The target is an RNA polymerase sigma-70 region 2 domain-containing protein from Bacillaceae.

Target sequence: MQFEQLATQYTPMIHRIMNKLHIYKNKEDYHQIGLIALWEAHTKFDSAKGAFPPYAYSYIQGRILNALTKDAAFSDKPS

Starting antibody Fv, with heavy (HC) and light (LC) chains each numbered sequentially: VH: EVQLVESGGGLVQPDGSLRLSCAVSGYSINSRYLHNWIRQTPGKGLEWVASVNGVGSAAYNPSVKGRITISRDGSKNTFYLQMNSLRAEDTAVYYCAKDLNTPDGYGFDVWGQGTLVTVSS VL: DIQLTQSPSSLSASVGDRVTITCRASKSVSDDFASDLNWYQQKPGRAPKLLIYAASTLQSGVPSRFSGSGSGTHFTLTISSLQPEDFATYYCQQDLRPPYTFGQGTKVEIK

The two are predicted to dock like this:
Amino acid sequence: MQFEQLATQYTPMIHRIMNKLHIYKNKEDYHQIGLIALWEAHTKFDSAKGAFPPYAYSYIQGRILNALTKDAAFSDKPS
Amino acid sequence: EVQLVESGGGLVQPDGSLRLSCAVSGYSINSRYLHNWIRQTPGKGLEWVASVNGVGSAAYNPSVKGRITISRDGSKNTFYLQMNSLRAEDTAVYYCAKDLNTPDGYGFDVWGQGTLVTVSS
Amino acid sequence: DIQLTQSPSSLSASVGDRVTITCRASKSVSDDFASDLNWYQQKPGRAPKLLIYAASTLQSGVPSRFSGSGSGTHFTLTISSLQPEDFATYYCQQDLRPPYTFGQGTKVEIK
């Protein structure tokens, strides 16, 4: 599957993750992080071990959470 | 066993302040779950108040924005609702809850027992 | 904001009856991936209990007589054979986007 098709198909998943993590500012940056994570998930996926959608979800969510943690570290103390 | 327990409810004067606590056991609040406050009155029914994620980012119902703050303390595995400038309309049973974090969807799968906040008269 | 309106507001039914409750959203709560519509049961003096999430997925431990269906703006909760313990108020709820909102509730009375 070409990455353009993959990105179109999974953009709603990236948006769902961003919304659930309360990402309402700097959305373009986090969306880009989600797209990179989607590509990495696609390249690492092993179909013998399960289905891609739940794998991609966990991978993308983990990468976006890591980015949120980094952004929180540049402001005040974590709450 | 996953458990959420509210505390800190009670009677409070108008314009007063109150802090509710939700003690979590069975998992870490530093997880990927959302942690929520939902309140209930006979007139308005169930109303979502606020959520906080595992890194401290929060969202609020516009009806309470500016007066209510959700926060968490990972070292105590507890999250909080700080309520200021309280009004009669804030009288409700307040529940804490966590979301169901699955690839298929979400929902508030574990709730506390509720704590009553009464803004006097 | 996405408003949810349930029908009916209350109903009376006998044990064994099939009961259907409708939830209508003012805007779609579905996207290309899922429907963010949940159903809860609440008994007097108790916190709500999750029955159905993602419109149709049955929560673990919930009896199979409960089912959910629908998409977009129209959803239903069905109890295929009403039991005495199903006397409760039922709420739909959307979690697509904040503010997350609940329907006004449907009270089911068993007679």

The structures and outcomes here are all computed predictions, so experiments might tell a different story.

We begin with serine in place of HC Pro103, in CDR-H3, and the substitution is predicted to be harmless. Proline rests against the target's Pro54 and Tyr57, and serine does the same, so the ring seems dispensable. With nothing gained, the starting design remains the current lead.

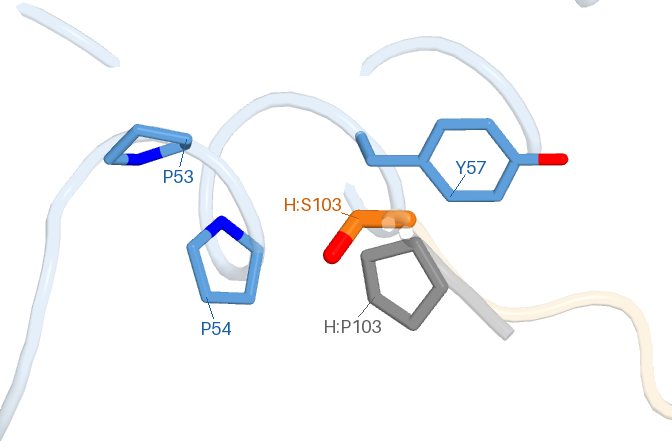
Serine in place of HC Pro103, with the old side chain gray, the new one orange, and target Pro53, Pro54 and Tyr57 blue. The close-ups each come from a single predicted structure, whose polar contacts are dashed; the discussion ignores those that don't recur across predictions.

With threonine in place of HC Ala58, in CDR-H2, predicted binding is far weaker. Alanine only grazes the target's His22, and the variant cannot be placed reliably on the target. A branched side chain may disturb the loop, but that faint contact doesn't explain so large a loss.

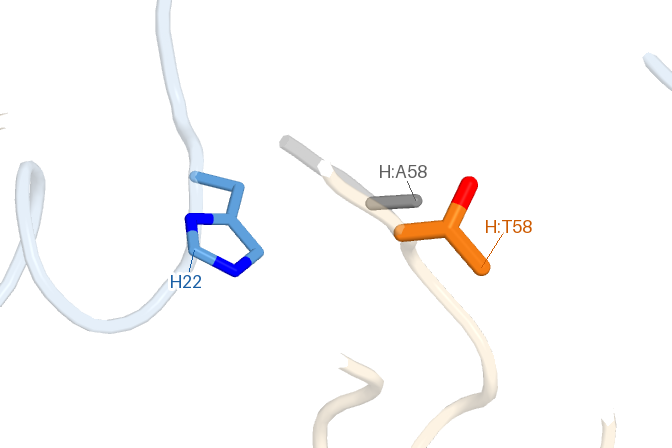
Threonine in place of HC Ala58, beside target His22.

In the same loop, tyrosine in place of HC Val55 ranks far worse. Valine makes a compact hydrophobic contact with the target's Leu68, on a helix. With tyrosine, no dependable binding arrangement emerges, perhaps because the large ring has too little room. Valine stays.

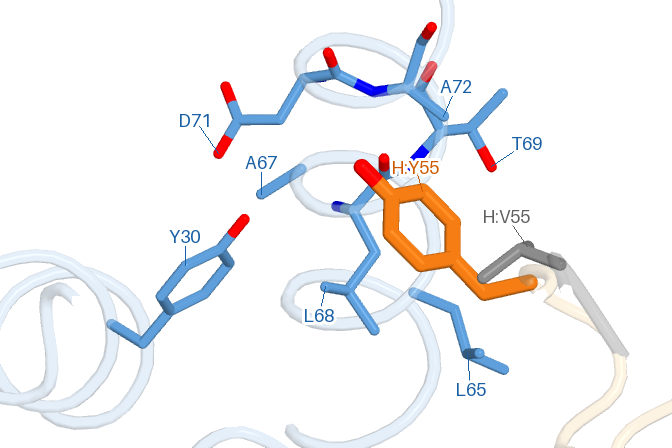
Tyrosine in place of HC Val55, overlaid on the earlier design's pose near target Leu65, Leu68, Thr69 and Ala72.

Phenylalanine in place of HC Pro103 is predicted to be tolerated. It keeps proline's contacts with target Pro54 and Tyr57 and also reaches Pro53, while HC Ser51 loses its packing against target His22. So this position accepts both small and large side chains without rewarding either, and the current lead is unchanged.

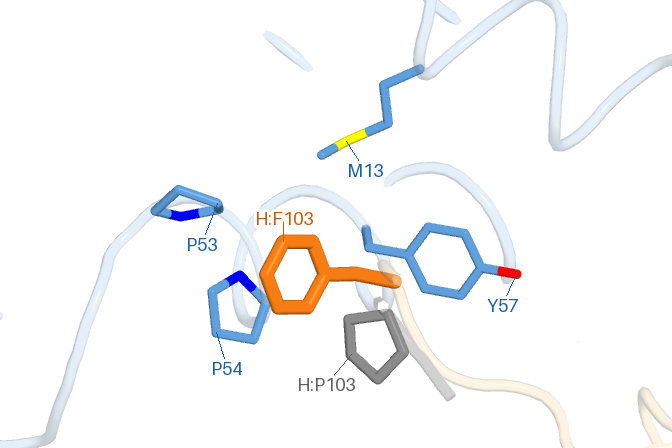
Phenylalanine in place of HC Pro103, with target Met13, Pro53, Pro54 and Tyr57.

Now take valine in place of LC Pro98, in CDR-L3. Computed binding goes up. Proline just brushes the target's Tyr24, and valine brushes both His22 and Tyr24. Elsewhere, LC Phe33 picks up packing against target Pro12. Since valine's own contacts are so light, the benefit may come from how the light chain loops settle. This variant becomes the current lead.

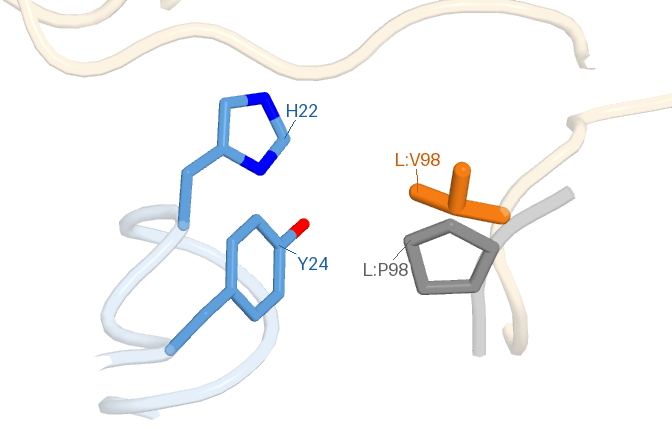
Valine in place of LC Pro98, near target His22 and Tyr24.

Nearby, valine in place of LC Leu96 ranks worse. Leucine skims the target's Arg16 and Lys20, whereas the shorter valine reaches only Lys20. The extra length may matter, or the loop may dislike branching close to its backbone. We keep leucine.

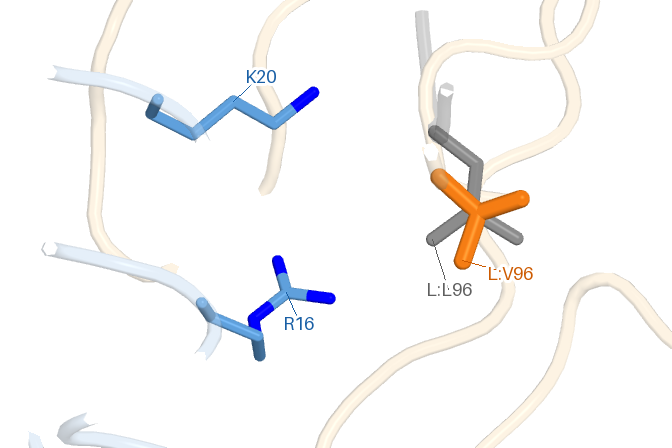
Valine in place of LC Leu96, with target Arg16 and Lys20.

Isoleucine in place of HC Arg32, in CDR-H1, is predicted to be damaging. Arginine lies against the target's Gln61 and hydrogen bonds to it. Isoleucine has no polar group for that bond and leans on target Leu65 instead. The antibody shifts, and HC Val55 and HC Tyr106 lose their packing against target Thr69 and Tyr57, respectively. The new hydrophobic contact apparently cannot repay those losses, and the current lead stands.

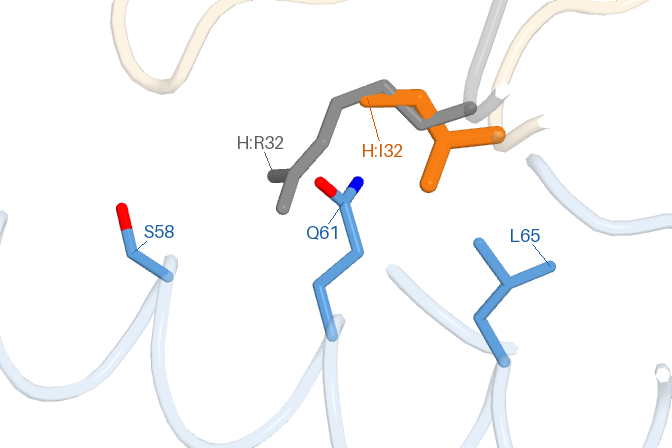
Isoleucine in place of HC Arg32, near target Ser58, Gln61 and Leu65.

The next variant combines lysine in place of HC Leu34, threonine in place of HC Ala58, phenylalanine in place of HC Ala59 and valine in place of LC Leu96. Computed binding goes down sharply. In the current lead, HC Leu34 and HC Ala59 sit against the target's His22, with the alanine also meeting Tyr24. HC Ala58 lightly touches that same pair, and LC Leu96 skims target Arg16 and Lys20. The variant yields no trustworthy complex and is dropped. Crowding around target His22 is plausible, but the threonine and valine each ranked worse alone, so we cannot single out the lysine or phenylalanine.

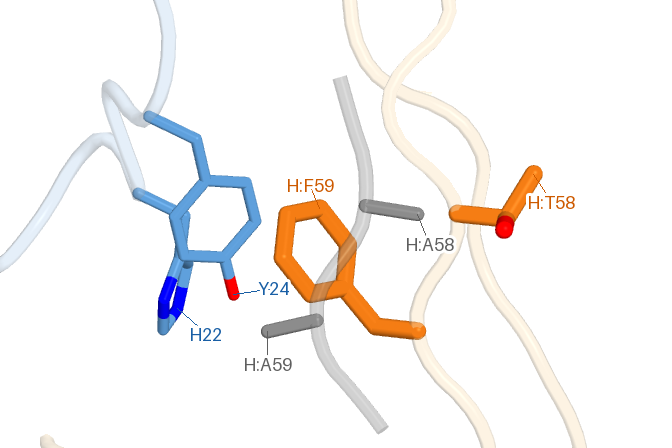
Phenylalanine in place of HC Ala59 and threonine in place of HC Ala58, with target His22 and Tyr24.

Another variant combines lysine in place of HC Arg32, asparagine in place of HC Ser57, serine in place of HC Pro103 and leucine in place of LC Asp36. Predicted binding is stronger. HC Lys32 gives up arginine's hydrogen bond to target Gln61 and only grazes Gln61 and Leu65. In CDR-H2, where serine bonded to the backbone of target His22, the longer HC Asn57 bonds to the backbones of both Leu21 and His22 and rests against the histidine. HC Ser103 keeps the contact with target Tyr57, adds Pro54, and uses its own backbone to hydrogen bond to target Arg16.

The charges rearrange too. LC Asp36, in CDR-L1, formed salt bridges with the target's Arg16 and Lys20, while leucine simply lies against Arg16. LC Asp95 also loses its salt bridge and backbone hydrogen bond to target Lys20, and LC Phe33 lets go of target Pro12. But that lysine now pairs with HC Asp99 and packs against HC Leu34, and HC Tyr106 gains contact with target Arg16. The heavy chain seems to take over part of the light chain's job. No single substitution can claim the credit, and all four pass into the current lead.

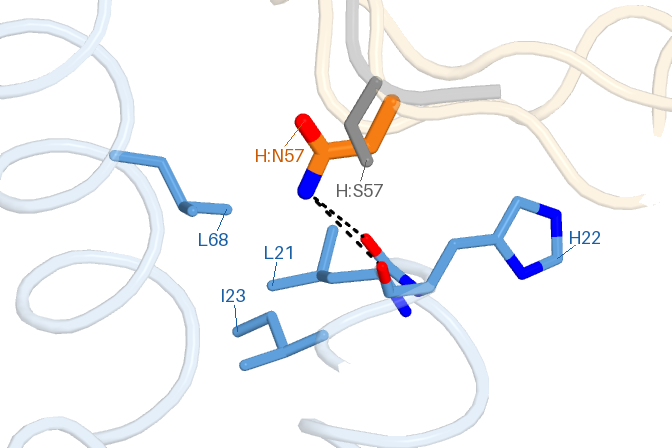
Asparagine in place of HC Ser57, with target Leu21, His22, Ile23 and Leu68.

With tryptophan in place of HC Tyr106, in CDR-H3, predicted binding is weaker. Tyrosine nestles against the target's Arg16, Lys20 and Tyr57, and hydrogen bonds to Tyr57. Tryptophan preserves all of that except the packing against Tyr57, which suggests that the larger ring fits less snugly. Tyrosine stays.

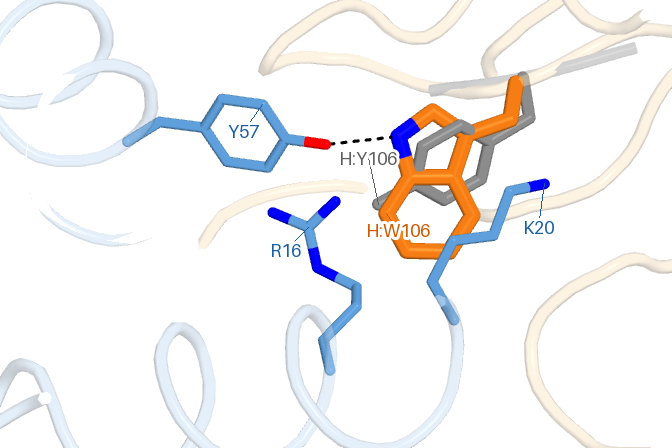
Tryptophan in place of HC Tyr106, among target Arg16, Lys20 and Tyr57.

Now consider alanine in place of HC Ser51, arginine in place of HC Tyr106, phenylalanine in place of LC Leu36 and isoleucine in place of LC Val98. Together they are predicted to be very harmful. In the current lead, HC Ser51 hydrogen bonds to target His22, HC Tyr106 and LC Leu36 both meet target Arg16, and LC Val98 brushes target His22 and Tyr24. The variant's placement is too uncertain to read contacts from. It removes the serine hydroxyl and brings positive charge and bulk toward a basic patch, any of which could contribute. None of these changes is kept.

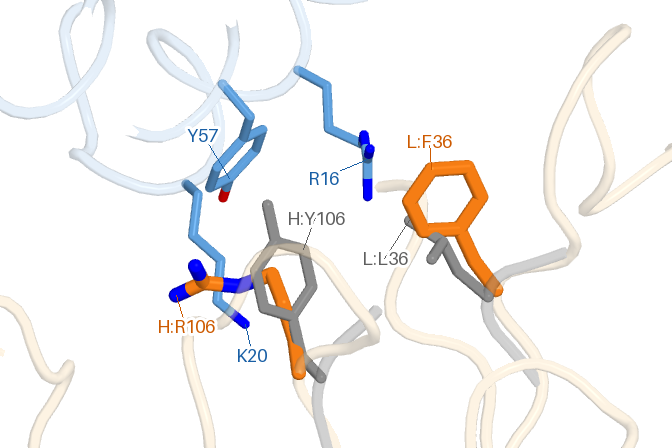
Arginine in place of HC Tyr106 and phenylalanine in place of LC Leu36, overlaid on the earlier design's pose with target Arg16, Lys20 and Tyr57.

On its own, lysine in place of HC Tyr106 ranks far worse. The ring that sat among target Arg16, Lys20 and Tyr57 is gone, and no convincing complex is predicted. Recall that tryptophan cost less. A reasonable inference is that this site prefers an aromatic ring of tyrosine's size and repels added positive charge. The current lead holds.

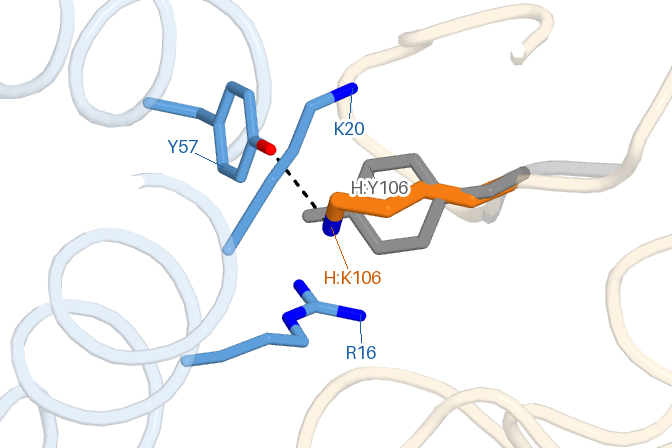
Lysine in place of HC Tyr106, with target Arg16, Lys20 and Tyr57.

Serine in place of HC His35, in CDR-H1, is predicted to be advantageous. Neither residue makes a lasting contact with the target. Elsewhere, HC Ser51 trades its hydrogen bond to target His22 for packing, and HC Asn57 loses its bond to the backbone of target Leu21. Those changes don't explain the gain, though a smaller residue might let the neighboring loops sit more comfortably. We carry this variant forward as the current lead.

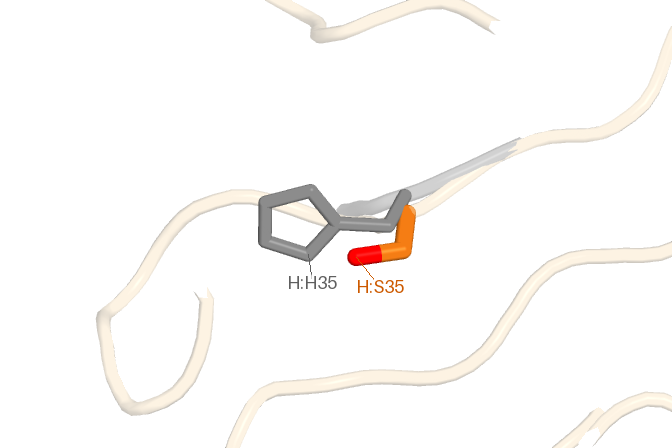
Serine in place of HC His35, with no target residue close enough to be drawn.

Isoleucine in place of HC Asn57 leaves computed binding about level. Isoleucine still rests on the target's His22 but loses the hydrogen bond to its backbone, while HC Asn101 gains a bond to target Tyr57. The lost bond thus appears either dispensable or offset. Asparagine is retained.

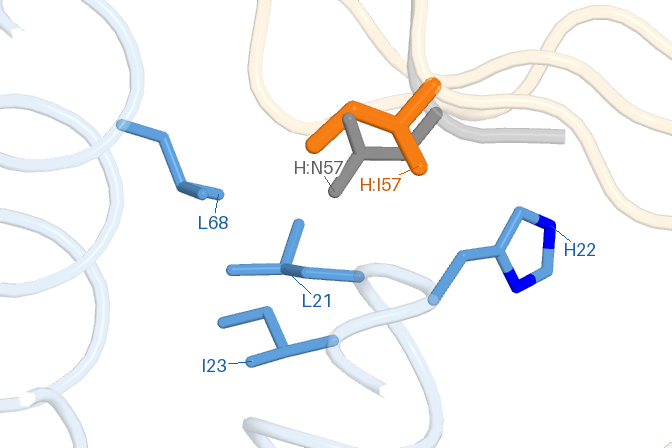
Isoleucine in place of HC Asn57, with target Leu21, His22, Ile23 and Leu68.

With isoleucine in place of HC Ala59, predicted binding is much weaker. Alanine sits against target His22, and isoleucine extends to Tyr24 as well. HC Lys32 gains packing against target Gln61, and HC Asn101 a hydrogen bond to target Tyr57. However, HC Ser51 loses its packing against target His22, as does LC Leu36 against target Arg16. HC Asn57 now bonds to that histidine through its own backbone and no longer holds the histidine's backbone. Despite the new contacts, the added bulk seems to upset a close fit, so alanine stays.

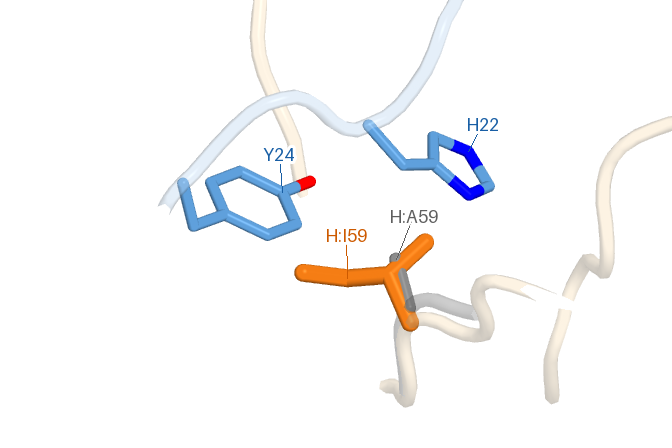
Isoleucine in place of HC Ala59, beside target His22 and Tyr24.

The best design overall is therefore the variant that introduces HC Ser35. It also carries HC Lys32, HC Asn57, HC Ser103, LC Leu36 and LC Val98. It ranks far better than the start, and its interface is predicted with confidence.

Final sequence: VH: EVQLVESGGGLVQPDGSLRLSCAVSGYSINSKYLSNWIRQTPGKGLEWVASVNGVGNAAYNPSVKGRITISRDGSKNTFYLQMNSLRAEDTAVYYCAKDLNTSDGYGFDVWGQGTLVTVSS VL: DIQLTQSPSSLSASVGDRVTITCRASKSVSDDFASLLNWYQQKPGRAPKLLIYAASTLQSGVPSRFSGSGSGTHFTLTISSLQPEDFATYYCQQDLRVPYTFGQGTKVEIK

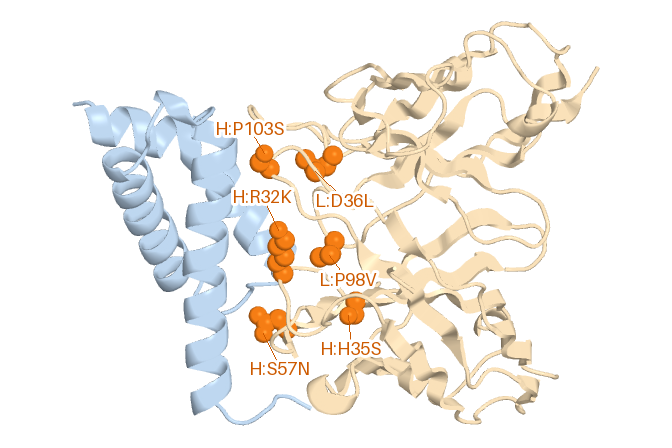
The whole final complex, with the target pale blue, the antibody pale orange and the side chains that differ from the start as orange spheres.

So what does this target want from a binder? Around its Arg16, Lys20 and Tyr57, the predictions favor tyrosine at HC 106, supported by a mix of acidic and hydrophobic side chains. LC Asp31 and LC Leu36 meet the arginine, while HC Asp99 and HC Leu34 meet the lysine. Around the target's Leu21 and His22, they favor small residues, HC Ser51 and HC Ala59, with HC Asn53 and the replaceable HC Asn57 bonding to the backbone. Compact HC Val55 covers target Leu68 and Thr69, HC Asn101 bonds to target Gln61, and aromatic LC Phe33 lies across target Gln9, Tyr10, Met13 and Pro53.

The predictions also favor serine at HC 35 and valine at LC 98, despite little or no direct contact, and they leave room for variety at HC 103. They argue against larger side chains at HC 55, 58 and 59, positive charge or tryptophan at HC 106, isoleucine at HC 32, and valine at LC 96.